Nanobody variants against a schistosome SCP domain-containing protein

Target, an SCP domain-containing protein from Schistosomatidae: MHKVIFTSCLILQLVVLHGNAQETEETKTILEFHNTVRKAALAGKIPNQPKAKVMPPLTWNEKLAEIAQKHVDKCVLESGKMEDLYVKRYESVGQGVAEHISIQKLLETWYEEHKDYKFDTNECPKECGNYKQMVWATTKEIGCGTKLCGEKQMVVCNYGPGADDGKPYEKAGDSGEAGEE

Starting nanobody, numbered sequentially rather than by an antibody scheme: EVQLLESGGGEVQPGGSLRLSCAASGFTVSDNTMSWYRQAPGKQREWVSTIFSDGTTDYAESVKGRFTISRDNAKNTLYLQMSSLRAEDTAVYYCAKWGGFYSSPSTFILKAAYWGQGTLVTVKP

All structures and binding effects described here are predicted by computation, and none has been measured.

The first step makes S35W in CDR1 of the starting nanobody, which serves as the initial working design. Taken alone, this variant is predicted to bind far less tightly. The binder's Ser35 only grazes target Tyr86, and with tryptophan in its place the complex cannot be modelled with confidence. A likely reason is that the indole ring needs more room than this site offers. The edit is dropped.

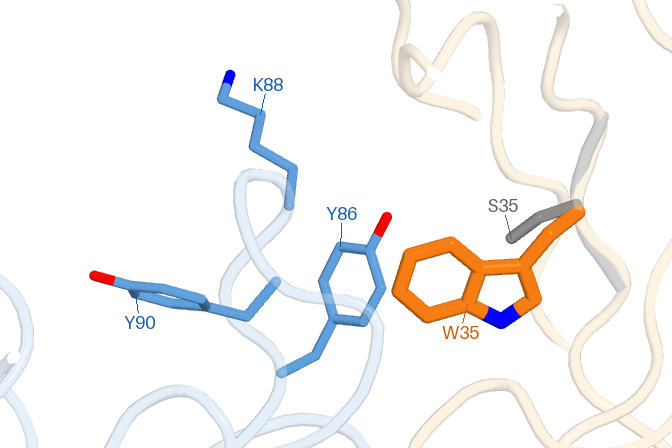
S35W, laid onto the earlier design's pose, with the old side chain in gray, the new one in orange and target Tyr86, Lys88 and Tyr90 in blue. In every panel, a dashed line is a polar contact in that particular model; the discussion ignores those that don't recur across predictions.

The complex between the target and the W98L variant is predicted to be much weaker than that of the working design. Trp98, in the binder's CDR3, lies against both Tyr86 and Glu91 of the target, whereas the leucine variant has no reliable placement. Leucine is also hydrophobic, but it probably lacks the breadth to cover both residues. Trp98 stays.

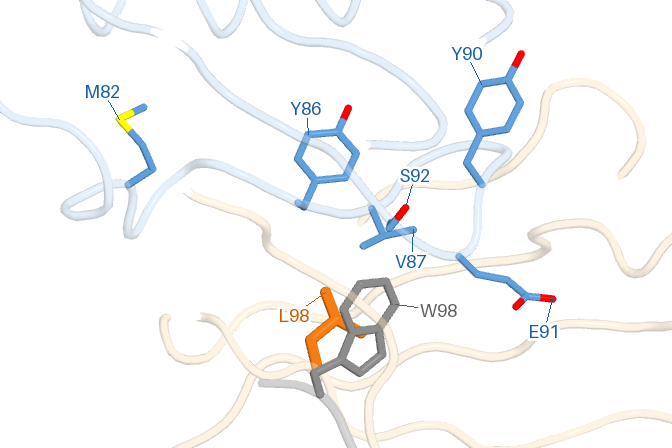
W98L, shown with target Met82, Tyr86, Glu91 and their neighbours.

Next to the working design, the A112E variant is expected to bind far worse. Ala112 in CDR3 forms a hydrogen bond with target Glu91, main chain to main chain. The variant gives no trustworthy structure, so the cause must be inferred: a longer, negatively charged side chain beside the target's glutamate could bring both crowding and repulsion. Alanine is retained.

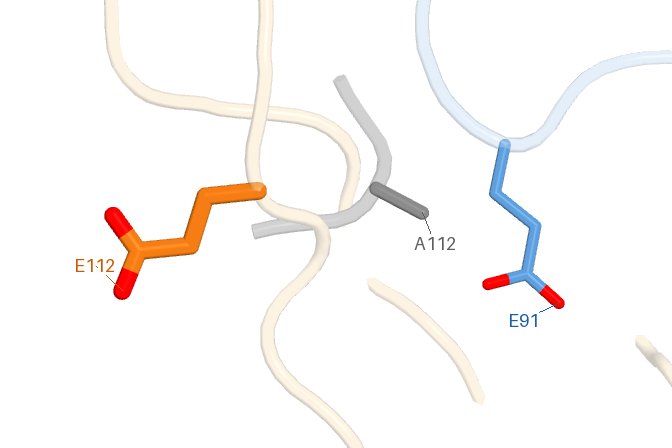
A112E, laid onto the earlier design's pose beside target Glu91.

If K111H is engineered into CDR3, the target is predicted to find the nanobody a looser partner. The binder's Lys111 rests against target Ser92 and forms a salt bridge with target Asp164. Histidine keeps the first contact but loses the salt bridge, as suits a shorter side chain that is mostly uncharged at neutral pH. That loss probably explains the result, and the lysine is kept.

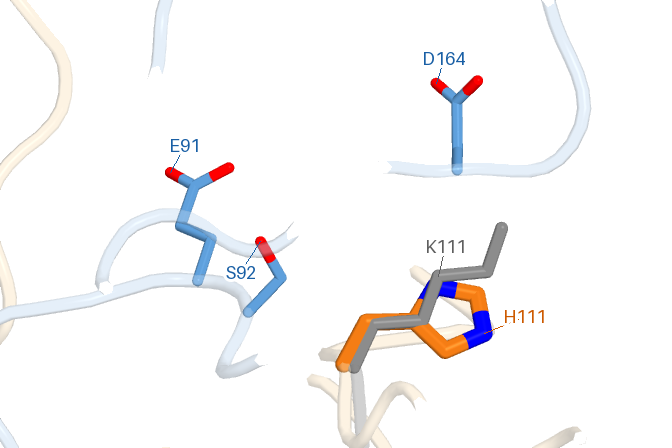
K111H, shown with target Glu91, Ser92 and Asp164.

Incorporating P105N in CDR3 is predicted to reduce affinity. Pro105 makes only glancing contact with target Lys126 and Glu127, and the asparagine gains a backbone hydrogen bond to Glu127. However, the binder's Ser106 loses its own backbone bond to that residue, and its Thr107 exchanges packing against target Asn130 for a hydrogen bond. Proline may therefore matter mainly for holding the loop in a shape that positions its neighbours. The edit is not carried forward.

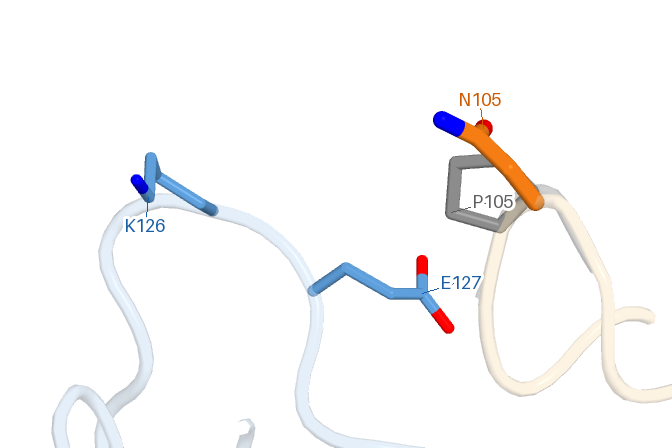
P105N, shown with target Lys126 and Glu127.

Under F108L, the interface is predicted to become much weaker. Phe108 in CDR3 sits against target Ser79 and Leu85, while its main chain is hydrogen-bonded to that of target Gln95. No dependable binding mode emerges with leucine, which suggests that a smaller aliphatic group cannot stand in for the flat aromatic ring. The working design is unchanged.

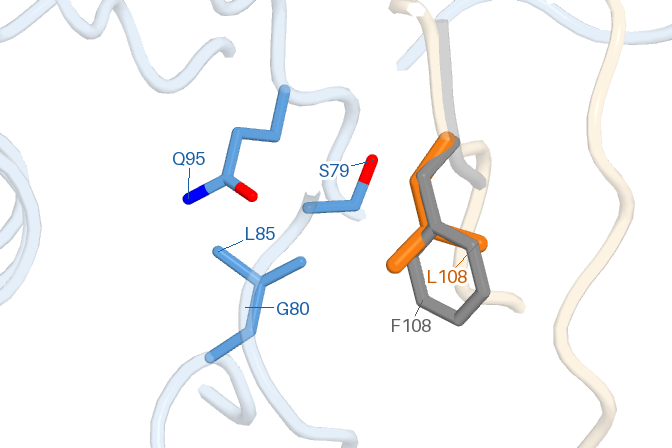
F108L, shown with target Ser79, Gly80, Leu85 and Gln95.

On its own, T50E in CDR2 gives a variant expected to bind far less tightly than the working design. The binder's Thr50 both presses against target Tyr86 and forms a hydrogen bond with it. The glutamate variant cannot be placed on the target with any certainty. Because the binder's Trp47, Phe52 and Trp98 also gather around this tyrosine, the site is plausibly too enclosed for a longer, charged side chain. Thr50 remains.

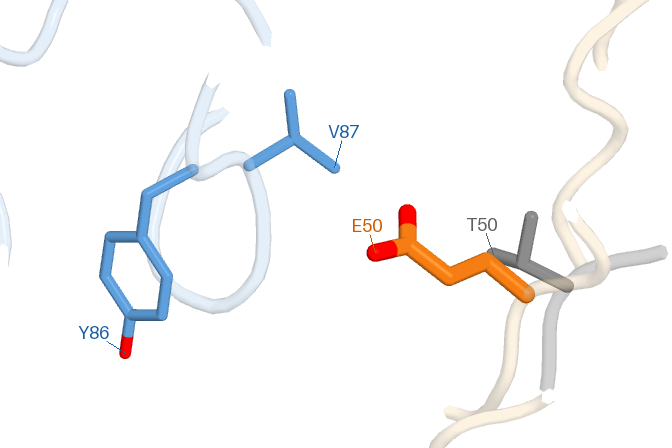
T50E, shown with target Tyr86 and Val87.

The complex formed by the F108T variant is computed to hold together far less tightly than that of the working design. Threonine removes the CDR3 ring that covers target Ser79 and Leu85, and the modelled arrangement is again uncertain. Since hydrophobic leucine and polar threonine both fare badly, the shared cause is probably the loss of phenylalanine's size and shape. The edit is set aside.

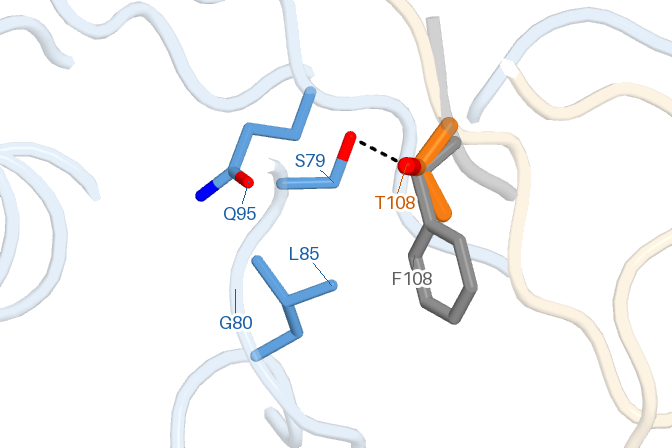
F108T, shown with target Ser79, Gly80, Leu85 and Gln95.

Compared with the working design, the L110I variant is predicted to bind better. Leu110 in CDR3 nestles among target Met82, Leu85 and Tyr86 and shares a main-chain hydrogen bond with target Val93. Isoleucine preserves all of this and also packs against Val93, while the binder's adjacent Ile109 shifts from target Ala163 to Ser92. Leucine and isoleucine are the same size, so branching closer to the backbone appears to fit this hydrophobic patch more snugly. L110I enters the working design.

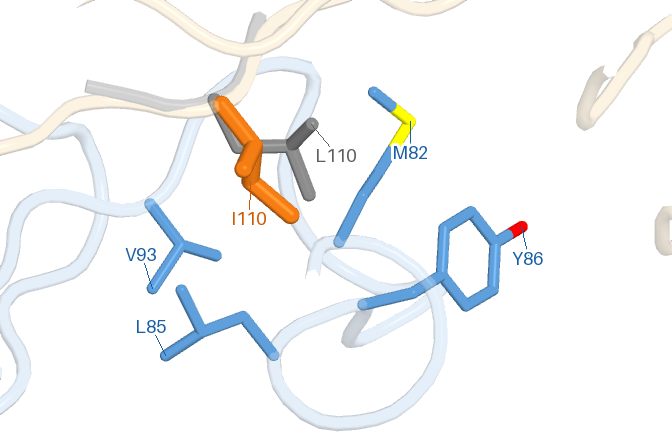
L110I, shown with target Met82, Leu85, Tyr86 and Val93.

With F52R engineered into CDR2, the nanobody is expected to be a far looser partner for the target. The binder's Phe52 leans on target Tyr86, and the arginine variant yields no credible model of the complex. A flexible, charged side chain presumably cannot replace the aromatic surface beside the tyrosine, even with the target's acidic Glu83 nearby. Phe52 is kept.

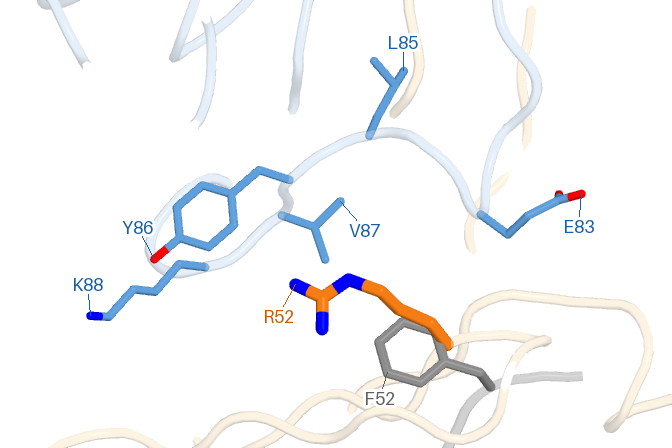
F52R, shown with target Glu83, Tyr86, Lys88 and their neighbours.

Incorporating F108L, this time alongside Ile110, is predicted to reduce affinity sharply. In this step the variant's contacts can be examined. The binder's Leu108 keeps the main-chain bond to target Gln95 and still meets target Ser79, but it no longer reaches target Leu85. Elsewhere in CDR3, Tyr102 loses a hydrogen bond to target Ser79, and Thr107 loses its packing against target Gly129 and Asn130. The phenyl ring thus seems both to span its own site and to brace the surrounding loop, and it stays in the working design.

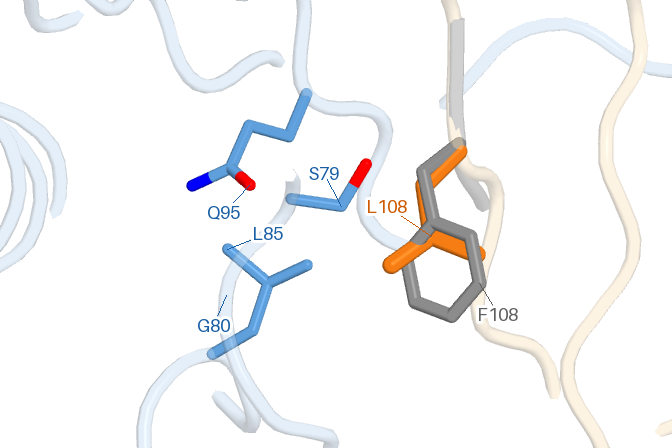
F108L in the Ile110 background, shown with target Ser79, Gly80, Leu85 and Gln95.

Under I110T, the modelled interface becomes far weaker. The binder's Thr110 retains the main-chain bond to target Val93 and the contacts with target Met82 and Leu85, but gives up the packing against Tyr86 and Val93. The hydrogen bond from binder Tyr102 to target Ser79 also disappears, and a new contact between binder Trp98 and target Ser92 does not compensate. Threonine branches at the same carbon as isoleucine, so branching is apparently useful here only with enough nonpolar bulk. Ile110 is retained.

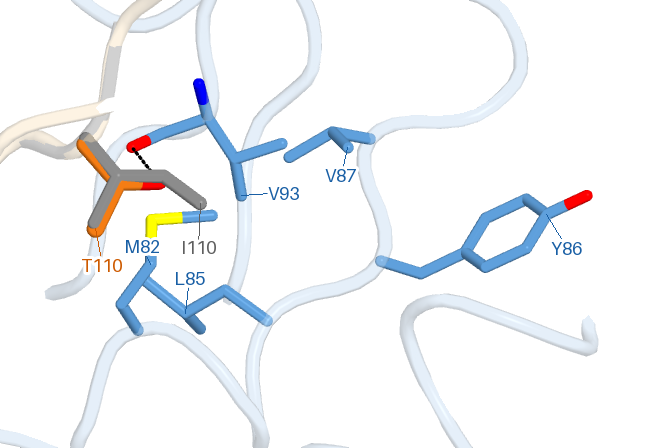
I110T, shown with target Met82, Leu85, Tyr86, Val87 and Val93.

Taken alone, the T107A variant is predicted to bind less tightly than the working design. Thr107 in CDR3 lies against Gly129 and Asn130 on a target helix, and alanine reaches only Gly129. The binder's Ile109 also moves from target Ser92 and Asp164 to Ala163. The simplest reading is that a lone methyl group is too small to cover this part of the helix. The edit is dropped.

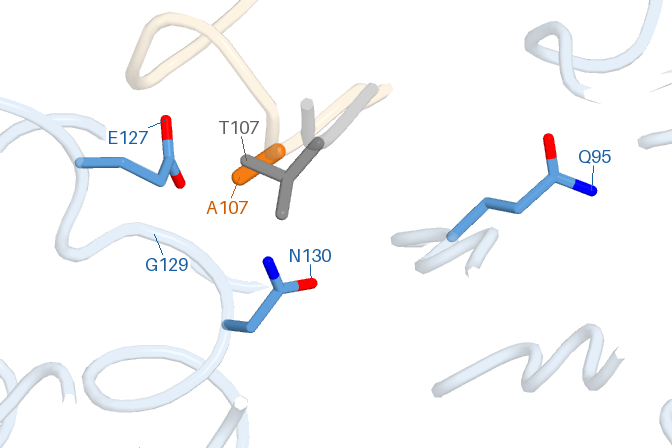
T107A, shown with target Gln95, Glu127, Gly129 and Asn130.

The complex between the target and the G99T variant is predicted to be tighter than that of the working design. This CDR3 position only brushes target Met82, whether it holds glycine or threonine. The binder's Ile109 trades target Ser92 and Asp164 for Ala163, but the same shift accompanies the opposite outcome in the previous step, so the contacts do not explain the gain. One possibility is that replacing glycine stiffens the loop. G99T joins L110I in the working design.

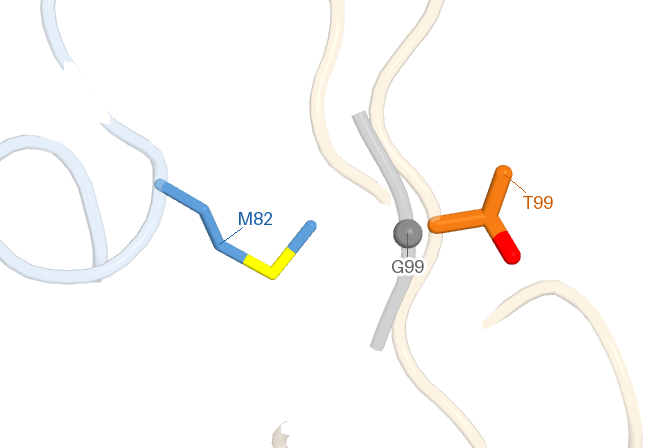
G99T, shown with target Met82.

Next to that working design, the T33L variant is expected to bind better. Thr33 in CDR1 scarcely reaches target Met82, whereas leucine settles against target Glu83 and Tyr86. In addition, Ser53 in the binder's CDR2 gains a backbone hydrogen bond to Glu83. The longer nonpolar side chain probably fills space that threonine leaves open, extending the packing around the tyrosine. T33L is carried forward.

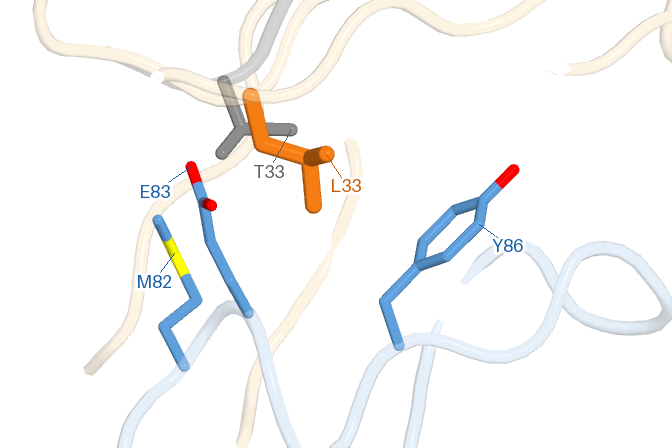
T33L, shown with target Met82, Glu83 and Tyr86.

If Y102R is engineered into CDR3, the target is predicted to find the nanobody an essentially unchanged partner. The binder's Tyr102 lies against target Ser79 and forms a hydrogen bond with it. Arginine keeps a hydrogen bond but loses the packing, while binder Ile109 picks up a contact with target Gly162. The ring therefore seems dispensable here, at least when another long polar side chain takes its place. With no predicted advantage, the edit is not adopted.

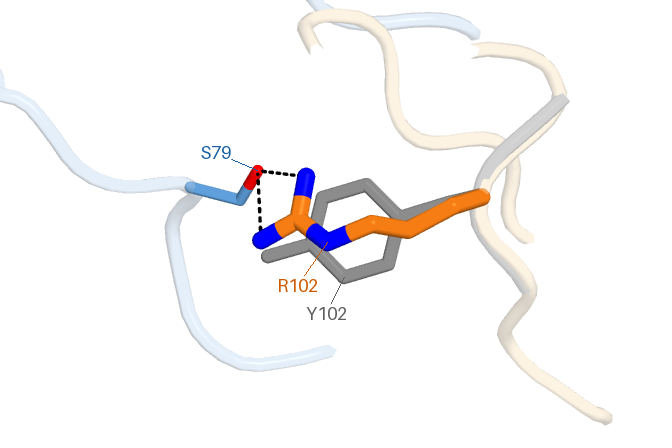
Y102R, shown with target Ser79.

The best design of the series carries T33L/G99T/L110I. It is predicted to bind far better than the starting nanobody, and its interface is modelled with confidence.

Final sequence: EVQLLESGGGEVQPGGSLRLSCAASGFTVSDNLMSWYRQAPGKQREWVSTIFSDGTTDYAESVKGRFTISRDNAKNTLYLQMSSLRAEDTAVYYCAKWTGFYSSPSTFIIKAAYWGQGTLVTVKP

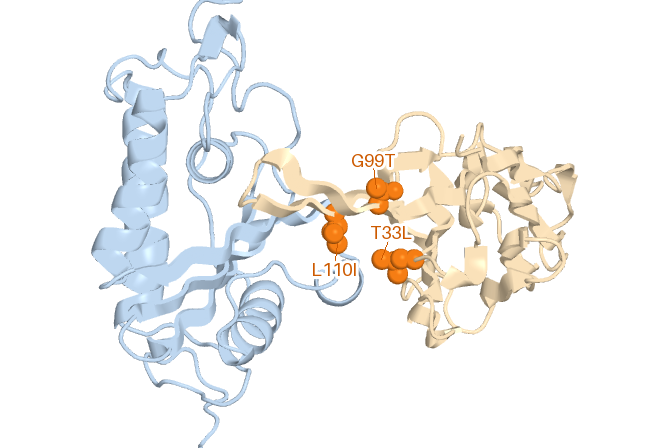
The whole final complex, with the target in pale blue, the binder in pale orange and the T33L/G99T/L110I side chains as orange spheres.

The predictions favor a binder that closely surrounds target Tyr86 and covers the adjacent Met82, Glu83 and Leu85. Among the residues compared, the preferred ones in the binder are leucine at 33, a compact hydrogen-bonding threonine at 50, aromatic rings at 52 and 98, and isoleucine at 110. CDR3 also bonds to the target's main chain through positions 108, 110 and 112, with phenylalanine favored at 108, where it spans target Ser79 and Leu85. The rest of that loop does best with threonine at 99, proline at 105, threonine at 107 and a lysine at 111 that pairs with target Asp164, while position 102 accepts either tyrosine or arginine. The modelled interface also includes framework salt bridges from binder Arg45 to target Glu91 and, from CDR2, Asp58 to target Lys88, as well as hydrogen bonds from binder Ser104 and Ser106 to target Glu127, although no step tests these directly.

The predictions weigh most heavily against smaller side chains at binder positions 98 and 108, a small polar one at 110, a bulky one at 35, glutamate at 50 or 112, and arginine at 52. Overall they favor keeping the aromatic residues at the centre of the interface and refining the fit around them with modest, uncharged edits.